The target is a DUF2947 domain-containing protein from Weeksellaceae, possibly a single domain of it, with this sequence: MSNTIIKKTFYSEYFDEKIENIYLLDEDEASKLWSDKIDKSSNNFYKINDDNPIIYNSKNIGDWRNYYDSNNILGLQKFLKSILNWEKEELVFFCINKNTIITTLYHVFLENIFNFLELYDDCPILISHEKLECIYFTPLGNTFYSSYKI

The starting design is a 78-residue minibinder: MSVKELLEKQKKAYKIAKSLKKSIRKNFPYESFIKYKKEIFLAAFLYLKENYKEFSDEEIRKMIHFVFQSIRKDYRQQ

Structure prediction before any mutation:
Amino acid sequence: MSNTIIKKTFYSEYFDEKIENIYLLDEDEASKLWSDKIDKSSNNFYKINDDNPIIYNSKNIGDWRNYYDSNNILGLQKFLKSILNWEKEELVFFCINKNTIITTLYHVFLENIFNFLELYDDCPILISHEKLECIYFTPLGNTFYSSYKI
Amino acid sequence: MSVKELLEKQKKAYKIAKSLKKSIRKNFPYESFIKYKKEIFLAAFLYLKENYKEFSDEEIRKMIHFVFQSIRKDYRQQ
Repeated sequence: MSNTIIKKTFYSEYFDEKIENIYLLDEDEASKLWSDKIDKSSNNFYKINDDNPIIYNSKNIGDWRNYYDSNNILGLQKFLKSILNWEKEELVFFCINKNTIITTLYHVFLENIFNFLELYDDCPILISHEKLECIYFTPLGNTFYSSYKI
Repeated sequence: MSVKELLEKQKKAYKIAKSLKKSIRKNFPYESFIKYKKEIFLAAFLYLKENYKEFSDEEIRKMIHFVFQSIRKDYRQQ
């Protein structure tokens, strides 16, 4: 997997000057990951078919935007930890769309969650390398959880 | 409300928000957008409330916050 340190990309302004452990996937690798883990026939969240378990297994688990708008990072971290039992070193992918996927460790994502959510343009989907479940963040401030374990 | 109905509402909100973003960017260079941010917010709120009655006041505010976040993101990348 060919990765570029986020600070060496045009996303550098979104992250702290000293961040070294957040990576942008190469577009070909991002496209493959999206096709393999998210949806074979779409290029963004809004085009994912209703027959995809990411959509039909979703549960609205709460509001993310109120934490973000009130600068309550600890509250948002606690909220996500109450839903996800991921290990702190779990490899995660923040999937903005088919061509734009950022990877890091779960604890690094949580520590910088507002920086990730600043990149909000579509409905980003957070997935794990190992777990068959995801969280996604919608424009109206809903946080959805889906489990697609067979 | 079902998850399917809620996601269709999100999709509609997203389309409306993109249209609103385009209008604000057309009429307000970034300096003016920042200077008149509160006035633009109020005007957008009243417009959306009048034209899209299926959205609550809270949902309308969140749509405008999404639009404003998206506008700031665009200028940050320039």

Every structure and every effect described here comes from computation rather than measurement.

The binder meets the target mainly through its first and third helices. In the first, V3, L6 and L7 rest against target F144, Q10 hydrogen-bonds to target T138, and Y14 reaches target Y46 and D122. In the third, F66 lies against target Y120 and P139, while K62, K73 and R76 form salt bridges with target D63, D121 and E118, respectively. Both helices touch target L140. All changes are to the binder, and each variant is made from and compared with the baseline, the best design so far.

Problem: Is L6N/L7P/E58L predicted to be deleterious to binding?

Solution: Yes, and the variant has no reliable placement on the target. L6 and L7 supply nonpolar contact with target F144. Asparagine is polar and proline disrupts helices, which may outweigh any relief from removing the third helix's E58 near the like-charged target D63.

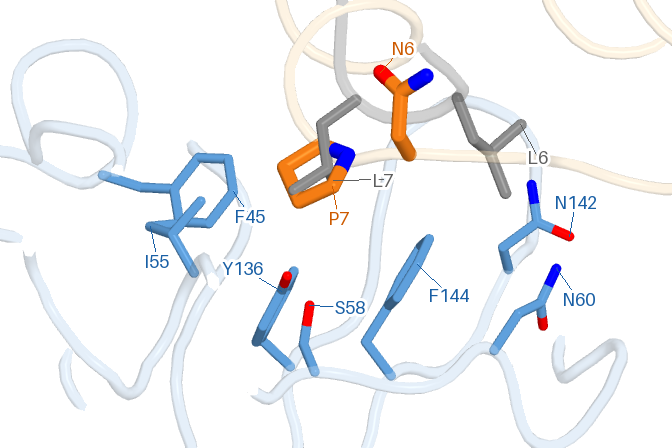
L7P and L6N near target I55, N60 and F144, with old side chains gray, new ones orange and target residues blue. Dashes in these pictures mark polar contacts in a single prediction; the discussion ignores those that don't recur across predictions.

Problem: Does R76S make this a better binder in the prediction?

Solution: No, a worse one, with an uncertain pose. Late in the third helix, R76 lies against target Y14 and pairs with target E118. Serine is probably too small to cover that surface.

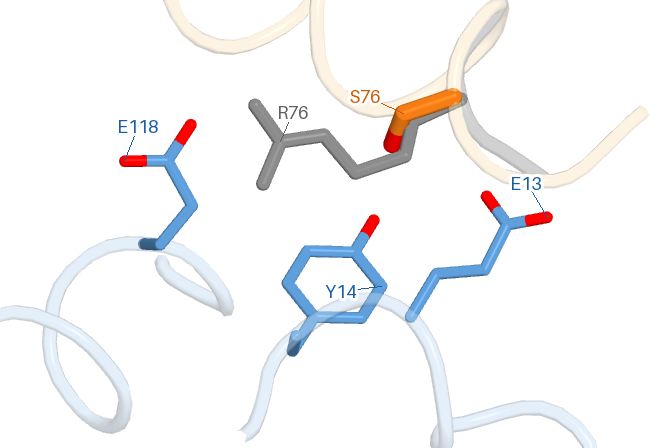
R76S overlaid on the baseline pose, beside target E13, Y14 and E118.

Problem: Is modelled binding preserved, improved or reduced following V3A/E59Y/R76Q?

Solution: Reduced, and no dependable pose emerges. Alanine shortens the side chain facing target S58 and F144, tyrosine adds bulk where E59 grazes target L140, and polar glutamine cannot keep R76's salt bridge. Any of these could contribute.

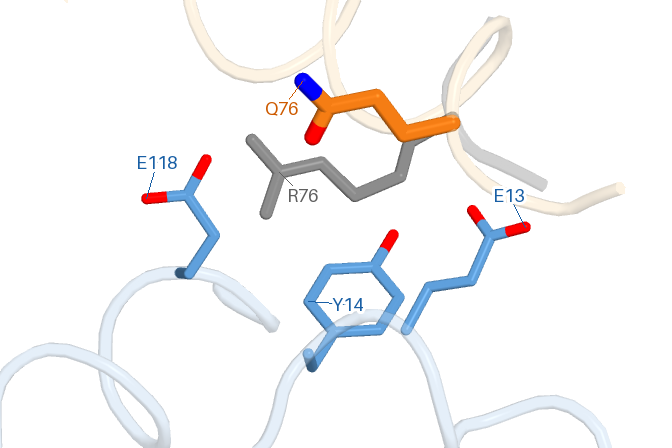
R76Q overlaid on the baseline pose, beside target E13, Y14 and E118.

Problem: With Q10E, would the binder be expected to hold the target more firmly?

Solution: Yes, more firmly, and this becomes the baseline. E10 keeps glutamine's hydrogen bonds to target T138 and the backbone of target L140, and adds one to target N142. Binder K9 and E59 also settle against that leucine. A carboxylate of the same length seems well suited to accepting hydrogen bonds here.

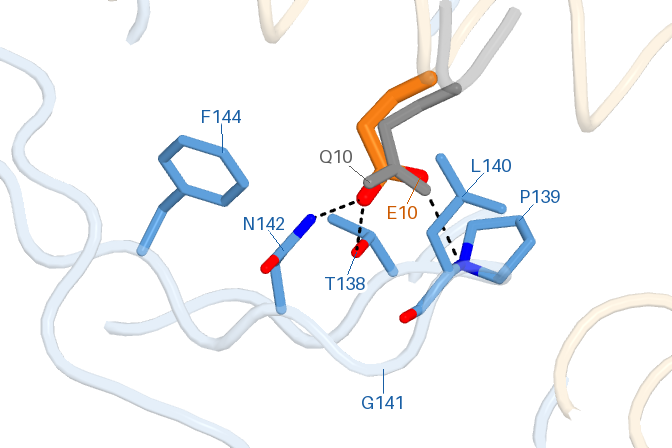
Q10E among target T138, L140 and N142.

Problem: True or false: E10Y/H65Y would cost the binder some predicted binding.

Solution: True, a great deal, and the pose becomes uncertain. A tyrosine ring probably cannot reproduce E10's hydrogen bonds, though enlarging H65, which rests on target R65 from the third helix, may also matter.

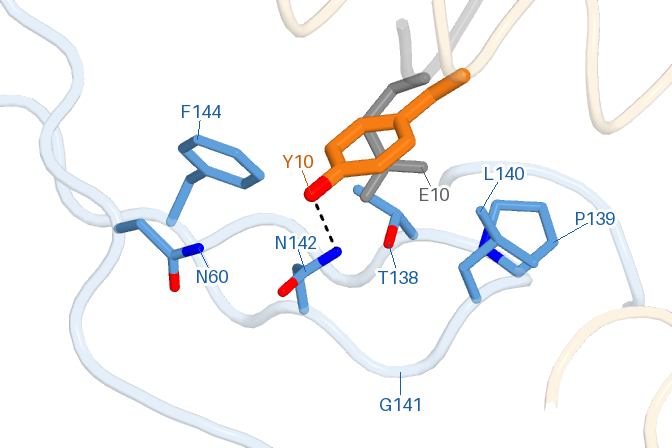
E10Y near target T138, L140 and N142.

Problem: Is E10Y/Y14N deleterious to computed binding?

Solution: Yes, severely, leaving no trustworthy placement. Besides losing E10, the first helix gives up the ring that lies against target Y46 and P139 and hydrogen-bonds to target D122. Asparagine likely falls short of those partners.

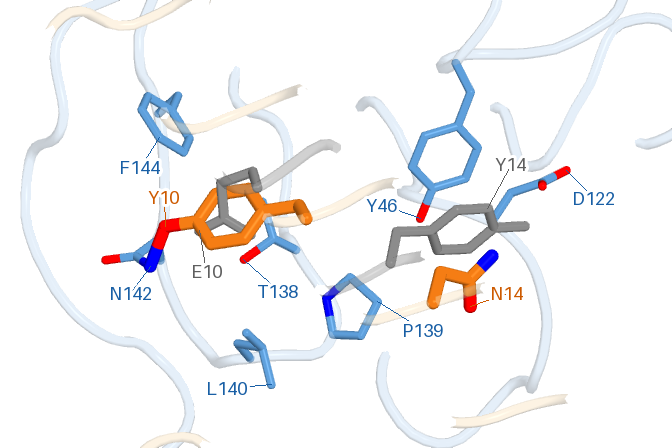
E10Y and Y14N with target Y46, D122, T138 and N142.

Problem: Does V3L/K4A/F55M make for a better predicted binder?

Solution: No, a worse one. L3 gains contact with target F144, but A4 loses the salt bridge to target D50. In the binder's loop, M55 only grazes target L140, and binder M63 slips off it. These losses plausibly outweigh the gains, which include a hydrogen bond from E58 to target N66.

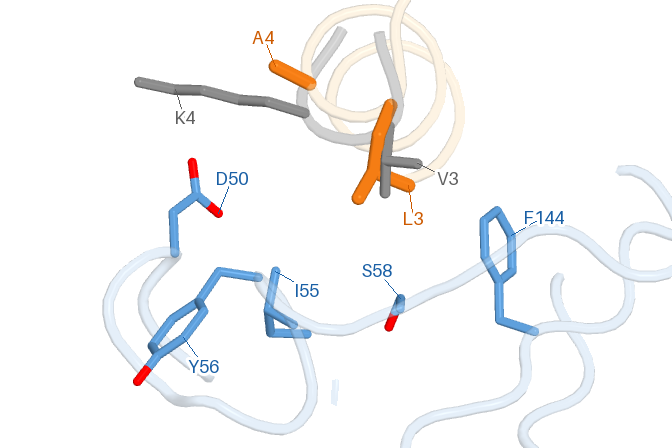
V3L and K4A beside target D50, S58 and F144.

Problem: Is predicted binding preserved, improved or reduced following E10I/A13M/K73I?

Solution: Greatly reduced, with no reliable pose. The isoleucines can replace neither E10's side-chain hydrogen bonds nor K73's salt bridge to target D121. Methionine at 13 may also crowd target L140.

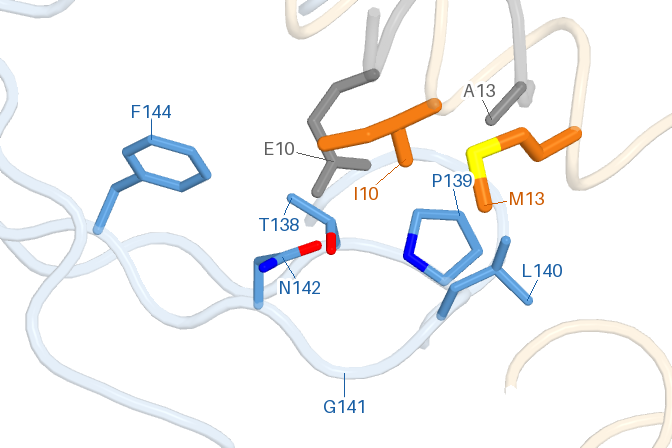
E10I and A13M near target T138, L140 and N142.

Problem: Given L7V/E10S, would the modelled binder grip the target more firmly?

Solution: No, far less firmly, and its placement is unresolved. Both changes shorten first-helix side chains. Valine may not reach target Y136 and F144 as leucine does, and serine, although polar, probably cannot span E10's partners.

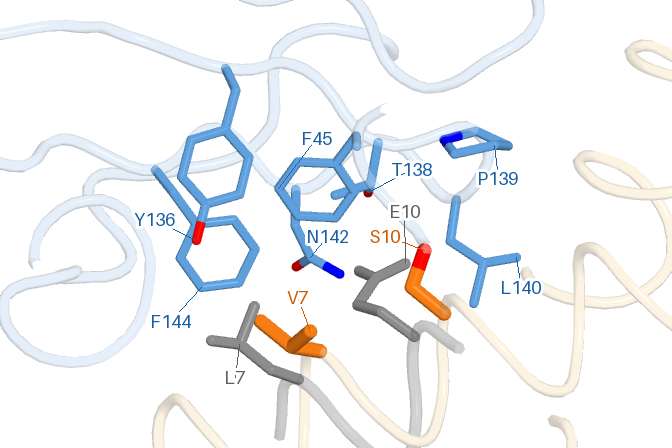
E10S and L7V with target Y136, T138, N142 and F144.

Problem: True or false: A17M/K62R would cost the binder some computed binding.

Solution: False; it gains a great deal and becomes the baseline. In the first helix, M17 reaches target P139, where alanine made no steady contact. R62 keeps the salt bridge to target D63, adds one to target D69, and hydrogen-bonds to target N66 and the L140 backbone. Arginine's broad charged tip seems to suit this site despite nearby target R65, but the credit cannot be divided between the changes.

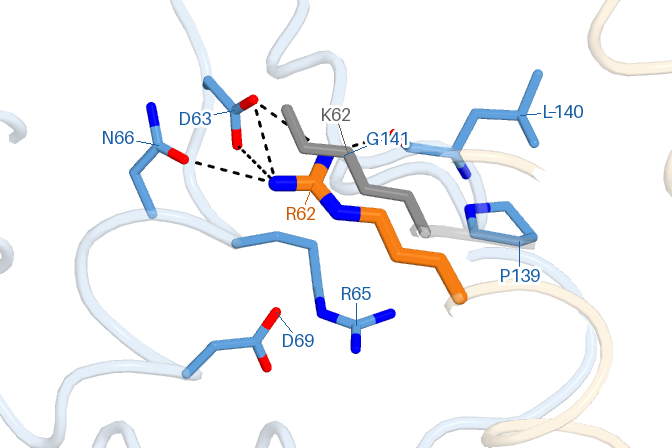
K62R among target D63, R65, N66, D69 and L140.

Problem: Is K9L/A13I/M17I expected to be deleterious to binding?

Solution: Yes, strongly. L9 loses lysine's contact with target L140, and binder F55 loses its own. I13 and I17 still touch target L140 and P139, respectively, so contacts explain little of the drop. Isoleucine, branched close to the backbone, may sit awkwardly in this helix.

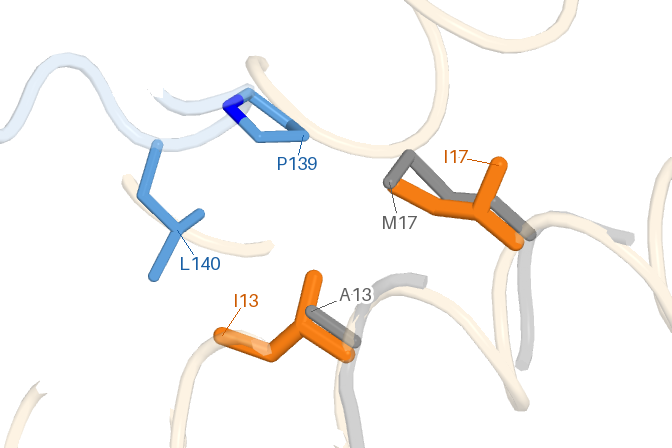
A13I and M17I beside target P139 and L140.

Problem: Does A13I/R62A yield a better binder in the model?

Solution: No, a much worse one. A62 still touches target R65 but loses all of arginine's salt bridges and hydrogen bonds. I13 stays on target L140 while binder F55 and M63 leave it. Losing arginine is a likely cause, although A13I also appears in the previous variant and may share the blame.

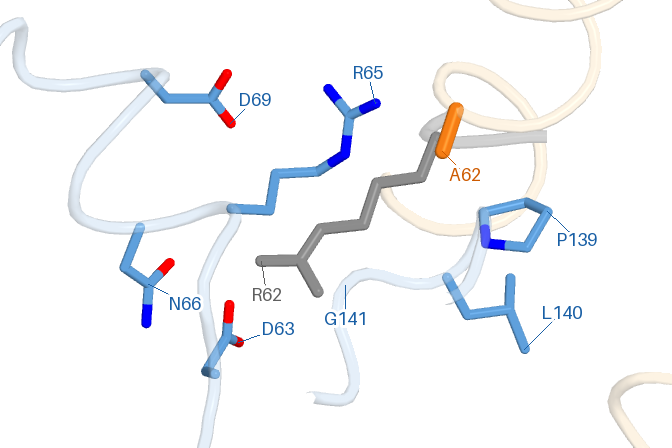
R62A with target D63, R65, N66 and D69.

Problem: Is computed binding preserved, improved or reduced following E10Y/F66L?

Solution: Sharply reduced, without a dependable pose. Leucine offers target Y120 and P139 less surface than F66 does. Yet every variant replacing E10 has fallen steeply, which points to the lost glutamate without isolating it.

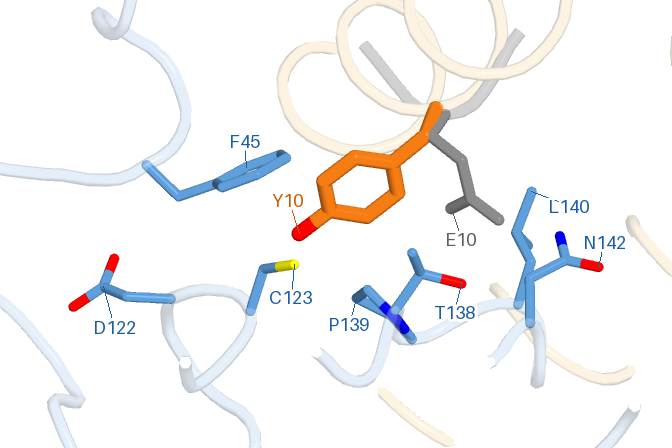
E10Y beside target T138, P139, L140 and N142.

Problem: Carrying E59K/M63Y, would the binder be predicted to hold on more firmly?

Solution: No, much less firmly, and where it sits becomes unclear. Both original side chains touch target L140 from the third helix. Reversing a charge and inserting a large ring could each disturb that fit.

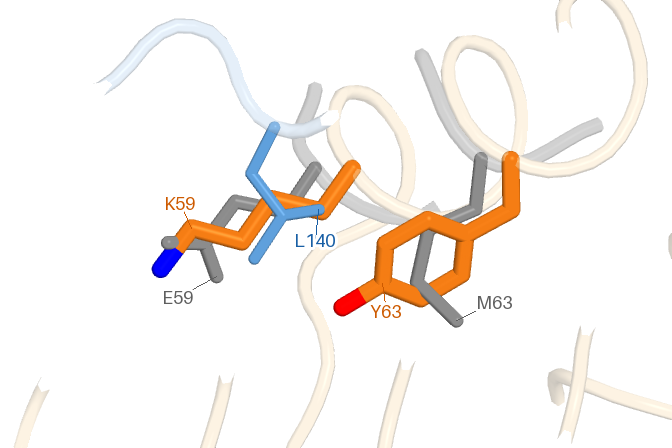
M63Y and E59K around target L140.

Problem: True or false: K11M/M63Q would cost the binder some modelled binding.

Solution: True, binding is lost. In the first helix, M11 rests on target Y46, which lysine only brushed, and Q63 still touches target L140. However, binder L7 leaves target Y136 and binder K9 leaves target L140. Polar glutamine may be a poorer neighbor for that leucine than methionine.

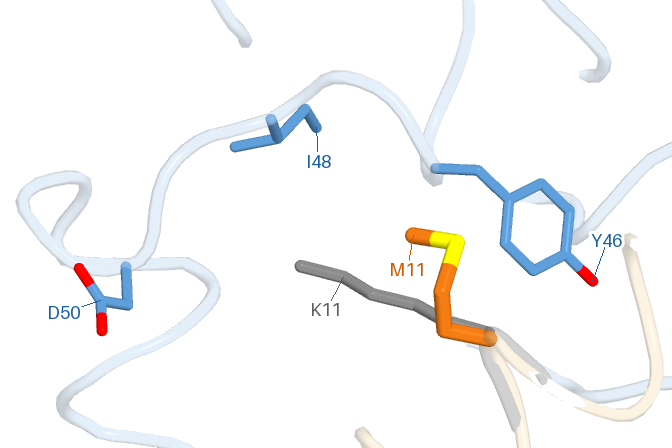
K11M near target Y46, I48 and D50.

Problem: Is A13F/M17S deleterious to predicted binding?

Solution: Yes. F13 touches both target P139 and L140, but S17 loses its hold on the proline. Binder Y14 also loses its hydrogen bond to target D122, and binder M63 leaves target L140. The ring apparently does not compensate, nor do new contacts between Q69 and target Y120.

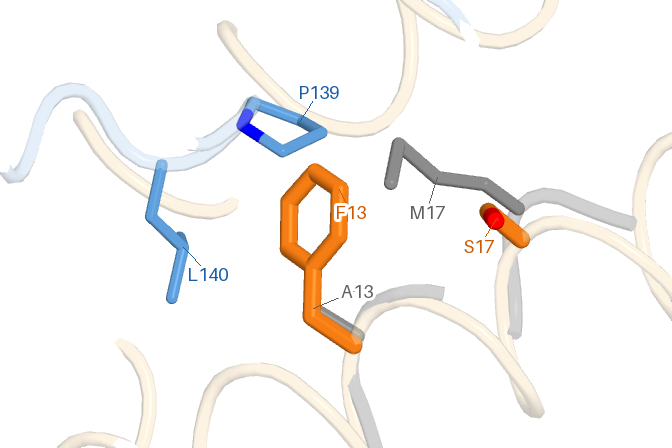
A13F and M17S beside target P139 and L140.

Problem: Does F66M/R76L make this a better binder by computation?

Solution: Yes, it does, and it becomes the baseline. M66 keeps contact with target Y120 and P139. L76 gives up the salt bridge arginine now makes with target E13, but lies against target E13 and Y14, while binder R72 pairs with target E118. Position 76 may therefore need nonpolar bulk more than charge, consistent with the serine and glutamine variants, though neither change is tested alone.

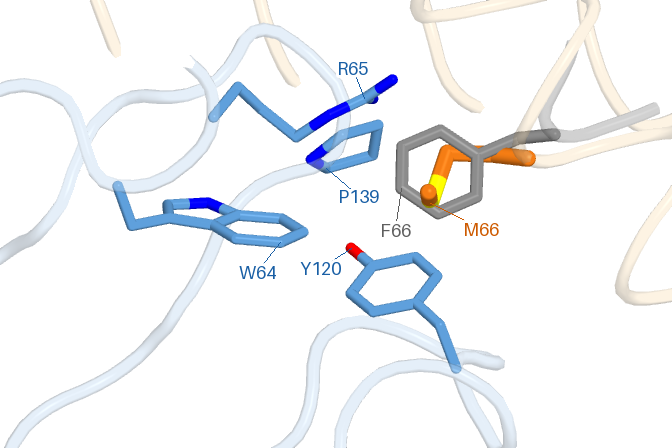
F66M among target W64, R65, Y120 and P139.

Problem: Is expected binding preserved, improved or reduced following E58I/H65D/Q69F?

Solution: Improved, and all three third-helix changes are kept. I58 makes no steady contact but removes a negative charge near target D63. D65 forms a salt bridge with target R65, despite lying near target D69. F69 trades glutamine's hydrogen bonds for packing against target Y68 and E118. Binder M17 and S70 reach target Y120 and M66 reaches target W64, while R72's salt bridge disappears. Better charge matching and broader packing may both contribute.

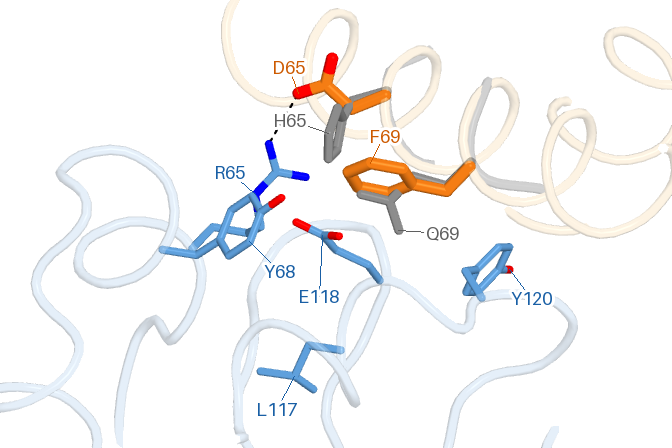
Q69F and H65D with target R65, Y68, E118 and Y120.

The best design overall carries Q10E/A17M/E58I/K62R/H65D/F66M/Q69F/R76L. It has a confidently modelled interface and is predicted to bind far better than the start: MSVKELLEKEKKAYKIMKSLKKSIRKNFPYESFIKYKKEIFLAAFLYLKENYKEFSDIEIRRMIDMVFFSIRKDYLQQ

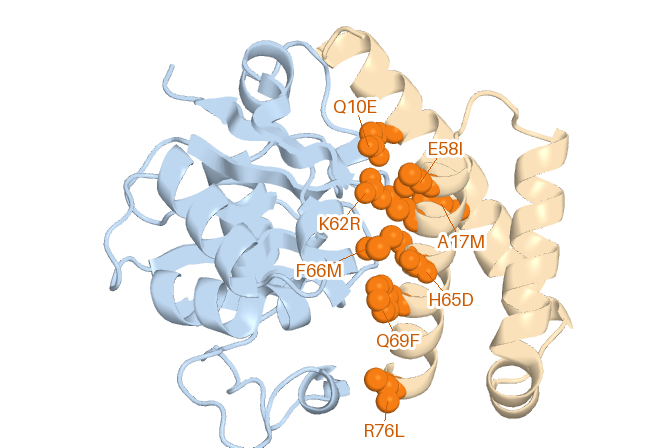
The whole final complex, with the target pale blue, the binder pale orange and side chains that differ from the start as orange spheres.

The predictions favor a binder with polar anchors on both helices: glutamate at 10, facing target T138, N142 and the L140 backbone, and arginine at 62, facing target D63, N66 and D69. Only the glutamate's benefit is shown in isolation. The best design also pairs D65 with target R65 and K73 with target D121, and keeps Y14 hydrogen-bonded to target D122.

Around these anchors, the predictions favor nonpolar packing: leucines at 6 and 7 against target F144, a small residue at 13 and methionine at 63 against target L140, methionines at 17 and 66 against target Y120 and P139, phenylalanine at 69 against target Y68, and leucine at 76 against target E13 and Y14. They disfavor serine at 76 and, judging from combined changes, proline in the first helix, replacement of E10, shortening of R62, and added bulk at 13 or 63.